Biochemist: The target is a Pseudomonadota antibiotic biosynthesis monooxygenase: MYGVMGKMKAQPGKRADLVAILLDATADMPGCRSYIVAEDLNDADAIWITEVWDDEASHKASLTLPDVKAAITKARPLIAGFESQTITRVLGGTGL

The starting nanobody is: QVQLQESGGGLVQPGGSLRLSCAASGRIPDGQNMSWFRQAPGKEREFVAVANRLYGLTFYADSVQGRFTVSRDDAKNTVYLQMNSLKPEDTAVYYCAITEVSGGRRDAKYWGQGTQVTVSS

In silico complex, binder last:
């Protein structure tokens, strides 16, 4: 399985709006096994995102979905940047 | 190992435009991005722009926001920097780099040799 994990920074005061966009857009993506959005408890602008996909092709295909493309456009002005981004080979886990 | 080759630098008038290219020879590691940096004489190398490969998002330094556009051609393994409304303070050697995290100079693994951009009347 193909894993993506990272820490995203929202623009100041925009974290809640950004989280809402991410959760709405990712509810039904073919080949997505898990998509978890979490707020950092120590940095009010930081969001952690953990993704698990069947394969890299499923992840790439998700970026062409109309709802995902619309969400990226809507989210972009709320994103300050990425602090970390890591690709993994997911071996399994509870809930997968 | 990836090698990076910048091109497209030159002398341009204030308000002019240039388009830089960076071609990668070899495979760019998964999760890594091609980024643009610059270094003016006597200054530290600074971040300019990045096109995030995973999500197609672009990020810019405040000093170039709205004037520069970064883009990718994955088929050619190439990243571009369209520089518009150039100012004398944009004069620098422009470097392409492979970075693991958007915007971080400390994350650069590989550097090109650079291309000179000079903005002067």
């Amino acid at each position: 399985m193909y894993g993506v994990m990272g820490k995203m920074k929202a623009q100041p005061g925009k974290r809640a709006d950004l989280v809402a966009i991410l959760l709405d857009a990712t509810a039904d993506m073919p080949g997505c096994r898990s998509y978890i959005v979490a707020e950092d408890l120590n940095d009010a602008d930081a969001i952690w995102i953990t993704e698990v996909w069947d394969d890299e092709a499923s992840h790439k295909a998700s970026l062409t979905l109309p709802d995902v493309k619309a969400a990226i456009t809507k989210a972009r002005p709320l994103i300050a940047g990425f602090e970390s981004q890591t690709i993994t080979r997911v071996l399994g886990g509870t809930g997968l | 190992q990836v090698q990076l080759q910048e091109s497209g630098g030159g002398l341009v008038q204030p308000g002019g435009s240039l388009r830089l290219s960076c071609a990668a020879s070899g495979r760019i590691p998964d999760g890594q991005n091609m980024s643009w940096f610059r270094q003016a004489p006597g200054k530290e190398r600074e971040f300019v722009a990045v096109a995030n490969r995973l999500y197609g998002l672009t990020f810019y330094a405040d000093s170039v926001q709205g004037r520069f556009t970064v883009s990718r051609d994955d088929a050619k393994n190439t990243v571009y920097l369209q520089m518009n409304s150039l100012k004398p303070e944009d004069t620098a050697v422009y470097y392409c780099a492979i970075t693991e995290v958007s915007g971080g100079r400390r994350d650069a693994k590989y550097w090109g040799q650079g291309t000179q951009v000079t903005v002067s009347s």

Where do they meet?

Structural biologist: The binder's CDR2 lies against target strand residues, including Val4, Phe82 and Gln85, and helical His59 and Arg76. CDR3 reaches target Glu83 and Ser84. Numbering is sequential along each chain. All structures and binding effects here are computed from modelled interfaces, not measured.

Biochemist: What comes of swapping the binder's glycine 56 to alanine, threonine 58 to valine and arginine 105 to lysine?

Structural biologist: This variant is predicted to bind better and becomes the reference, our running best. Ala56's added methyl meets target Leu63, plausibly a useful hydrophobic contact. Val58 keeps the backbone hydrogen bond to target Arg76, while position 105 has no lasting contact.

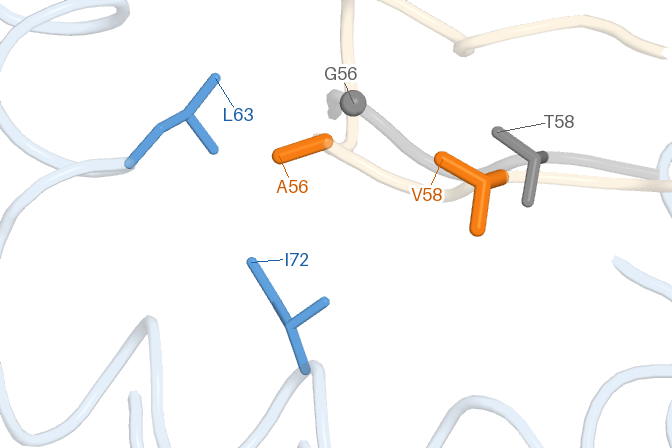
Glycine 56 to alanine and threonine 58 to valine near target Leu63 and Ile72, with old side chains gray, new ones orange and target residues blue. In every panel, a dashed line is a polar contact in that particular model; some don't hold up in repeat predictions, and the text doesn't count them.

Biochemist: And leucine 54 to phenylalanine, phenylalanine 59 to leucine and glycine 104 to arginine?

Structural biologist: That is predicted to bind far worse, with no reliable placement. In the reference, Leu54 and Phe59 cover hydrophobic target residues and Gly104 bonds to target Glu83's backbone. Any of these swaps could be responsible.

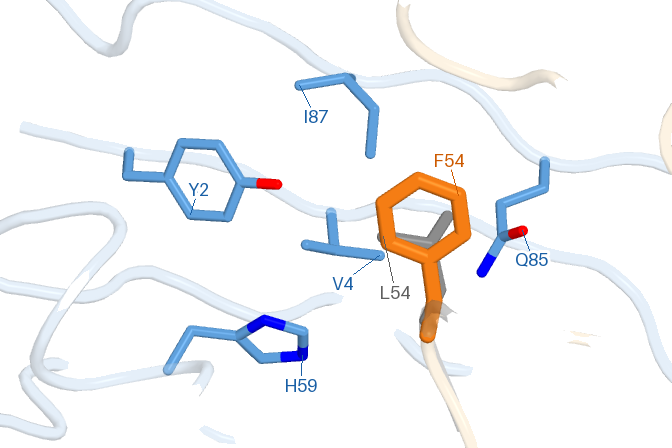
Leucine 54 to phenylalanine near target Val4, His59, Gln85 and Ile87.

Biochemist: Suppose alanine 56 returns to glycine and valine 58 to threonine?

Structural biologist: The reversal is expected to reduce affinity. The contact with target Leu63 disappears, while the backbone bond to target Arg76 survives. Lys105 is still present, so the pair evidently contributes, though their shares are unresolved.

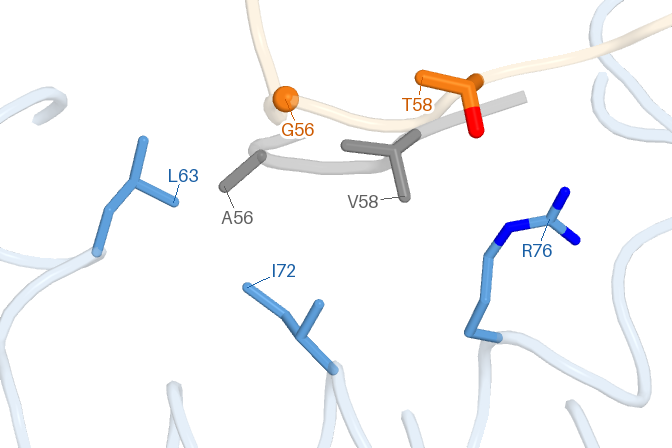
Alanine 56 to glycine and valine 58 to threonine near target Leu63, Ile72 and Arg76.

Biochemist: What about aspartate 30 to glutamate, leucine 54 to threonine and leucine 57 to glutamate?

Structural biologist: Predicted binding is far worse, and the binding position becomes uncertain. The reference's Leu54 rests on target Val4 and Ile87, and its Leu57 on target Ile72, Ile79 and Phe82. Polar replacements probably suit those greasy surfaces poorly. Asp30's salt bridge to target Lys60 may also suffer.

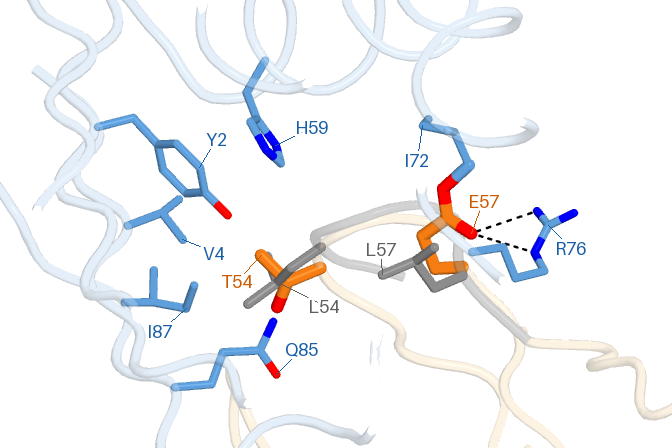
Leucine 54 to threonine and leucine 57 to glutamate near target Val4, Ile72, Arg76 and Ile87.

Biochemist: How do glutamine 32 to glutamate and arginine 106 to tyrosine fare?

Structural biologist: They are expected to enhance affinity, and both carry forward. Position 32 stays clear of the target, and Tyr106 only grazes target Phe82. The contacts don't explain the gain.

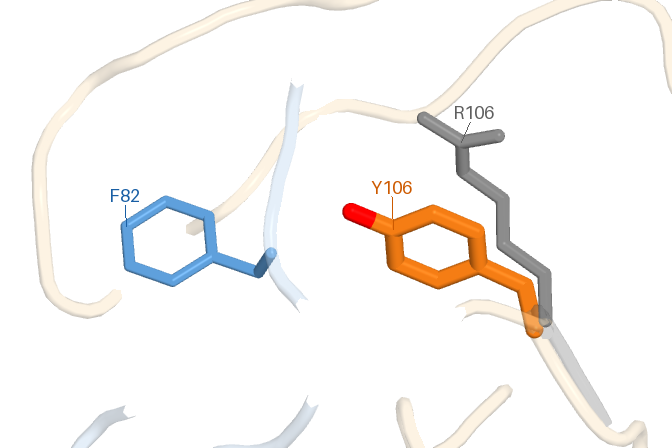
Arginine 106 to tyrosine near target Phe82.

Biochemist: Glycine 31 to methionine, valine 101 to leucine and glycine 104 to lysine?

Structural biologist: The variant is predicted to bind worse. Met31 adds packing against target Thr86 and Ile87, and Leu101 keeps valine's partners. However, positions 103 and 104 lose their backbone bonds to target Glu83, which may outweigh that packing.

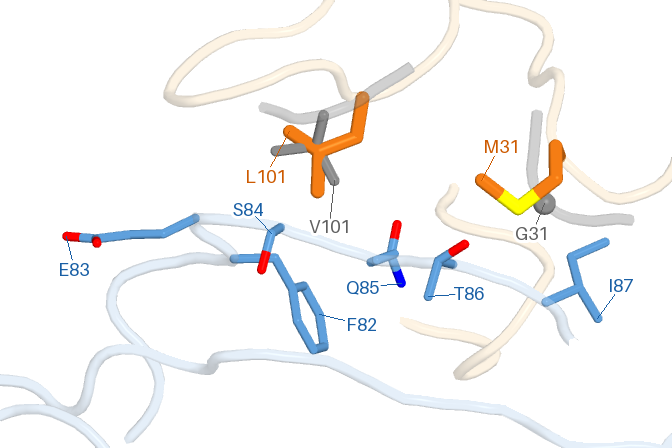
Glycine 31 to methionine and valine 101 to leucine beside target Phe82 through Ile87.

Biochemist: What happens with leucine 54 to tyrosine and aspartate 107 to asparagine?

Structural biologist: Affinity is expected to rise, making this the reference. Tyr54 retains the backbone bond to target His59 and now also lies against that residue, alongside target Gln85 and Ile87. Binder Tyr55 takes over target Val4, and binder Val101 gains a backbone bond to target Gln85. The broad ring may fit better, although Asn107, without steady contacts, could contribute.

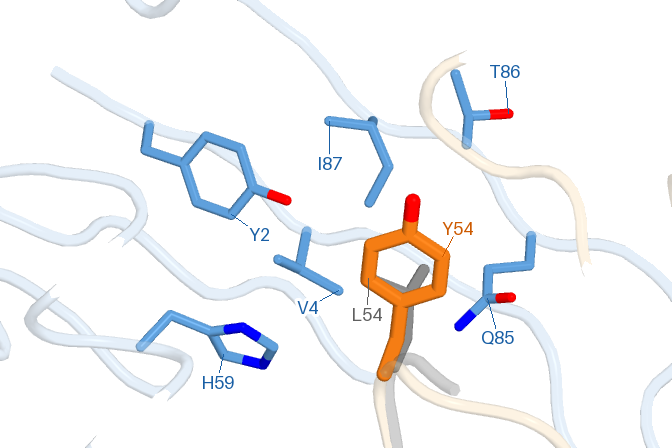
Leucine 54 to tyrosine near target Val4, His59, Gln85 and Ile87.

Biochemist: And valine 101 to methionine with glycine 104 to serine?

Structural biologist: These are expected to reduce affinity sharply. Met101 loses target Ser84 and the backbone bond to target Gln85, while Ser104 lets go of target Glu83. Pairing with this strand may depend on compact valine and on glycine's backbone freedom.

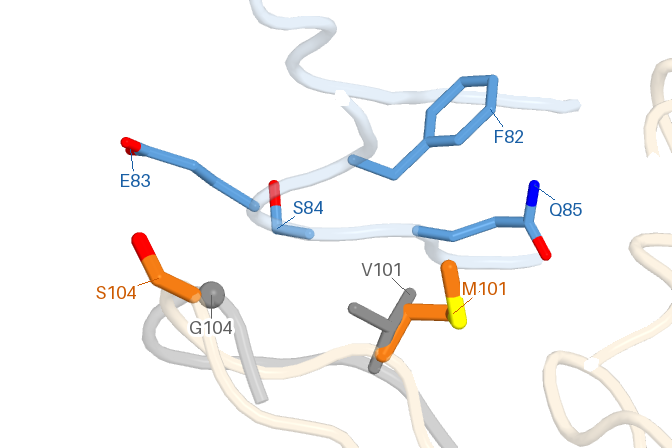
Valine 101 to methionine and glycine 104 to serine beside target Phe82 through Gln85.

Biochemist: What about alanine 56 to phenylalanine and leucine 57 to tyrosine?

Structural biologist: That variant is predicted to bind far worse. Phe56 reaches target Ile72, but binder residues 57 and 59 stop packing against target Arg76, and Val58 loses its backbone bond there. The added bulk probably pushes the loop out of place.

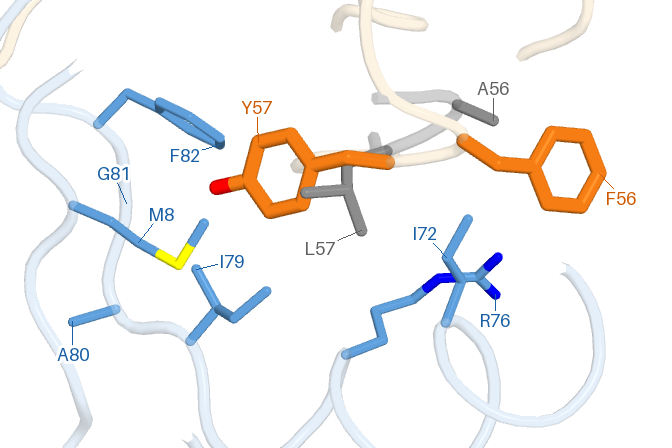
Alanine 56 to phenylalanine and leucine 57 to tyrosine near target Ile72, Arg76, Ile79 and Phe82.

Biochemist: Tyrosine 54 to phenylalanine, tyrosine 55 to arginine and glycine 103 to glutamate?

Structural biologist: Together they are expected to reduce affinity. Positions 54 and 103 keep their contacts. Arg55 forms a salt bridge with target Glu51 but gives up target Val4, Met8 and Gln85, and Val101's backbone bond goes. The charge pair may not repay those losses.

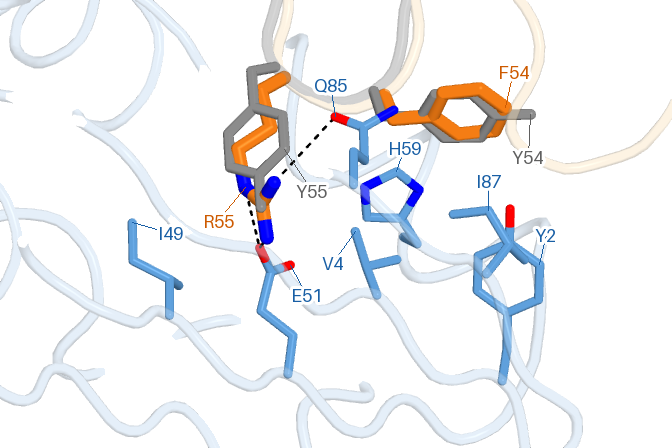
Tyrosine 54 to phenylalanine and tyrosine 55 to arginine near target Val4, Ile49, Glu51 and His59.

Biochemist: How about tyrosine 54 to alanine and serine 102 to asparagine?

Structural biologist: Binding is predicted to be worse. Ala54 preserves the backbone bond to target His59 but is too short to cover it or target Gln85 and Ile87, the likelier cause. Position 102 merely brushes the target either way.

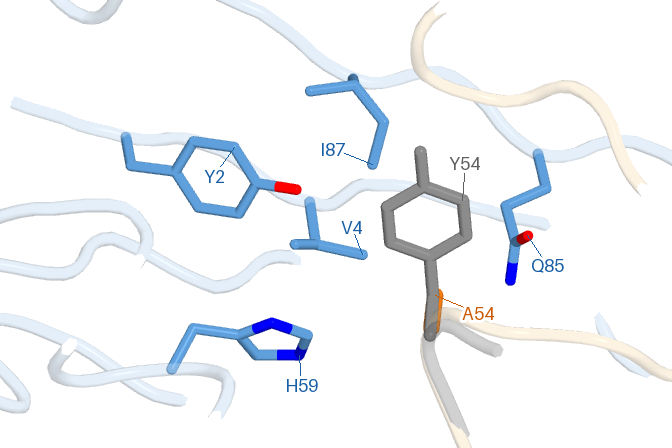
Tyrosine 54 to alanine near target His59, Gln85 and Ile87.

Biochemist: And tyrosine 54 to phenylalanine with valine 58 to threonine?

Structural biologist: Expected affinity falls. Phe54 no longer packs against target His59, while Thr58 maintains the backbone bond to target Arg76. Either the missing hydroxyl at 54 or the added one at 58 could matter.

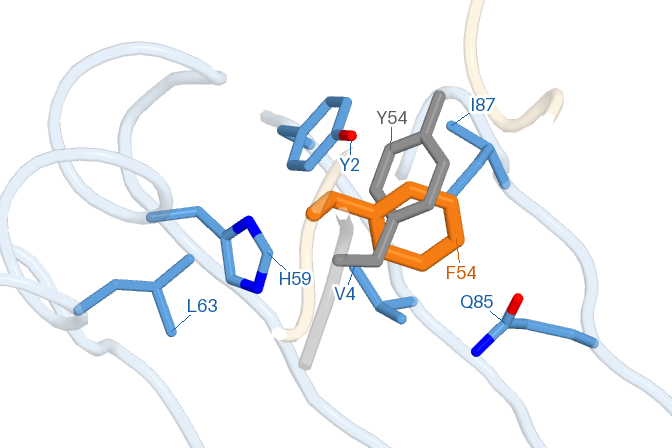
Tyrosine 54 to phenylalanine near target His59, Gln85 and Ile87.

Biochemist: In CDR1, what do aspartate 30 to asparagine and glycine 31 to arginine do?

Structural biologist: They are expected to reduce affinity. Asp30's unfavorable closeness to target Glu56 is relieved, but both positions leave target Ile87, and the binder's Tyr54 and Tyr55 come off target Gln85. Lost packing may outweigh the electrostatic relief.

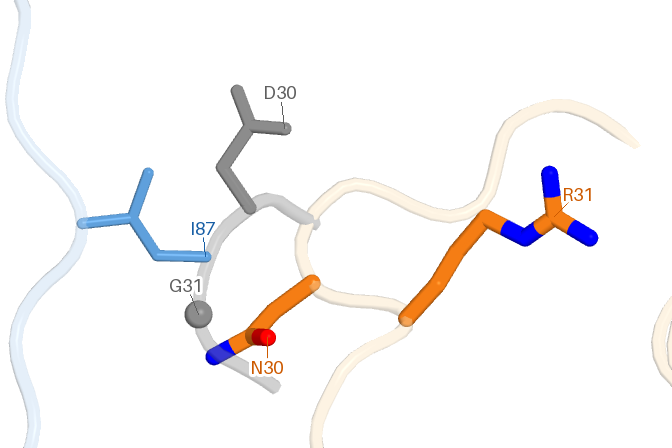
Aspartate 30 to asparagine and glycine 31 to arginine near target Ile87.

Biochemist: Asparagine 52 to phenylalanine and serine 102 to proline?

Structural biologist: The pair is predicted to bind far worse. Phe52 trades a hydrogen bond to target Gln85 for packing against target Phe82. The binder shifts, and Tyr54 loses its backbone bond to target His59. Proline might also distort CDR3.

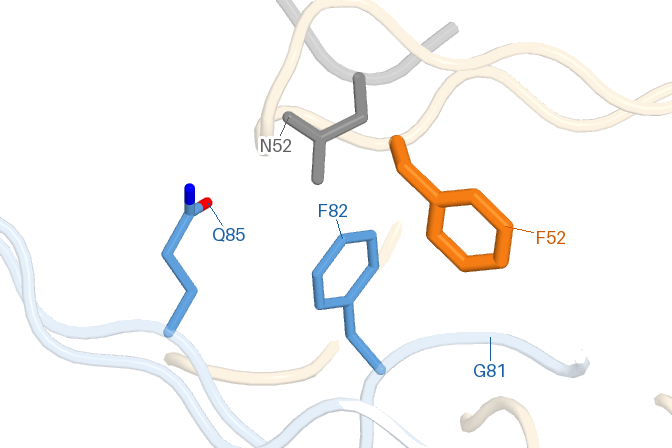
Asparagine 52 to phenylalanine near target Gly81, Phe82 and Gln85.

Biochemist: What about tyrosine 54 to phenylalanine, tyrosine 55 to aspartate and serine 102 to aspartate?

Structural biologist: A large loss of affinity is expected. Asp55 retains only target Phe82, abandoning Val4, Met8 and Gln85, and Phe54 loses its packing against target His59. Asp102 sits near target Glu83, where extra negative charge may be unwelcome.

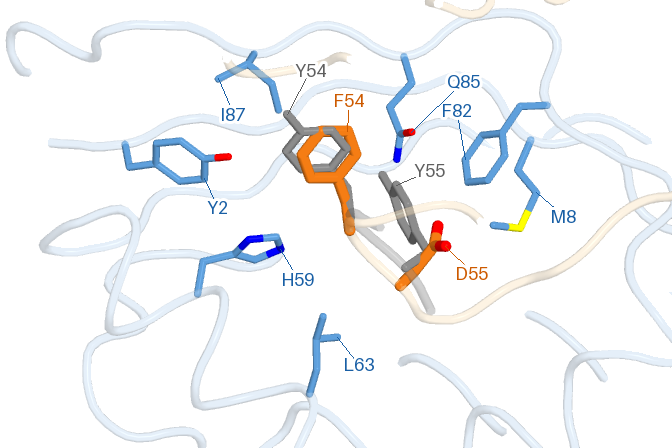
Tyrosine 54 to phenylalanine and tyrosine 55 to aspartate near target Met8, His59, Phe82 and Gln85.

Biochemist: And tyrosine 54 to histidine, leucine 57 to methionine and glycine 104 to alanine?

Structural biologist: This is predicted to bind far worse. His54 gains hydrogen bonds to target Glu51 and His59, but Met57 leaves target Phe82, and positions 101 and 104 lose their backbone bonds. The new polar contacts apparently cannot compensate.

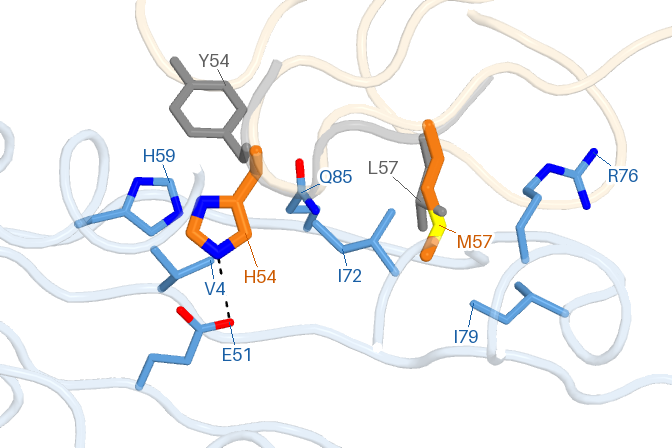
Tyrosine 54 to histidine and leucine 57 to methionine near target Glu51, His59, Ile72 and Ile79.

Biochemist: Which design comes out best overall?

Structural biologist: The reference carrying Glu32, Tyr54, Ala56, Val58, Lys105, Tyr106 and Asn107. It is predicted to bind far better than the start, with moderate confidence in its interface. Its sequence is: QVQLQESGGGLVQPGGSLRLSCAASGRIPDGENMSWFRQAPGKEREFVAVANRYYALVFYADSVQGRFTVSRDDAKNTVYLQMNSLKPEDTAVYYCAITEVSGGKYNAKYWGQGTQVTVSS

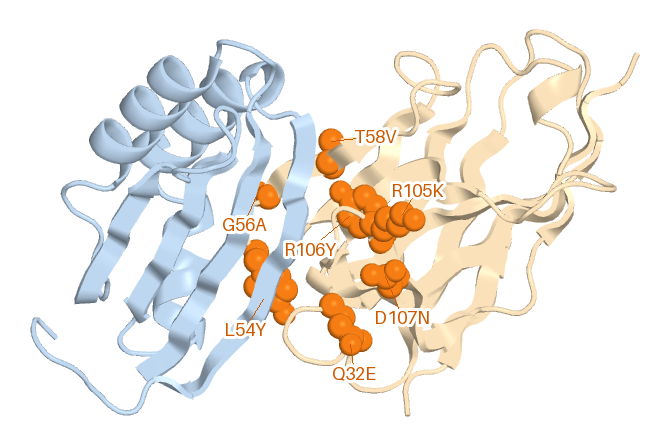
The final complex, with the target pale blue, the binder pale orange and side chains that differ from the start as orange spheres.

Biochemist: So what does this target want?

Structural biologist: The predictions favor a largely hydrophobic CDR2. That means tyrosine at 54 against target His59, Gln85 and Ile87, tyrosine at 55 over target Val4, Met8 and Phe82, and Leu57 and Phe59 against target Arg76, Ile79 and Phe82. Small Ala56 and Val58 complete the loop, with Asn52 hydrogen bonding to target Gln85. In CDR3, they favor compact Val101 and glycines at 103 and 104, whose backbones pair with target Gln85 and Glu83.

They argue against charge at 55 or 57, bulky rings at 52, 56 or 57, shrinking 54 and any side chain at 104. Because the swaps came in groups, each preference remains an inference.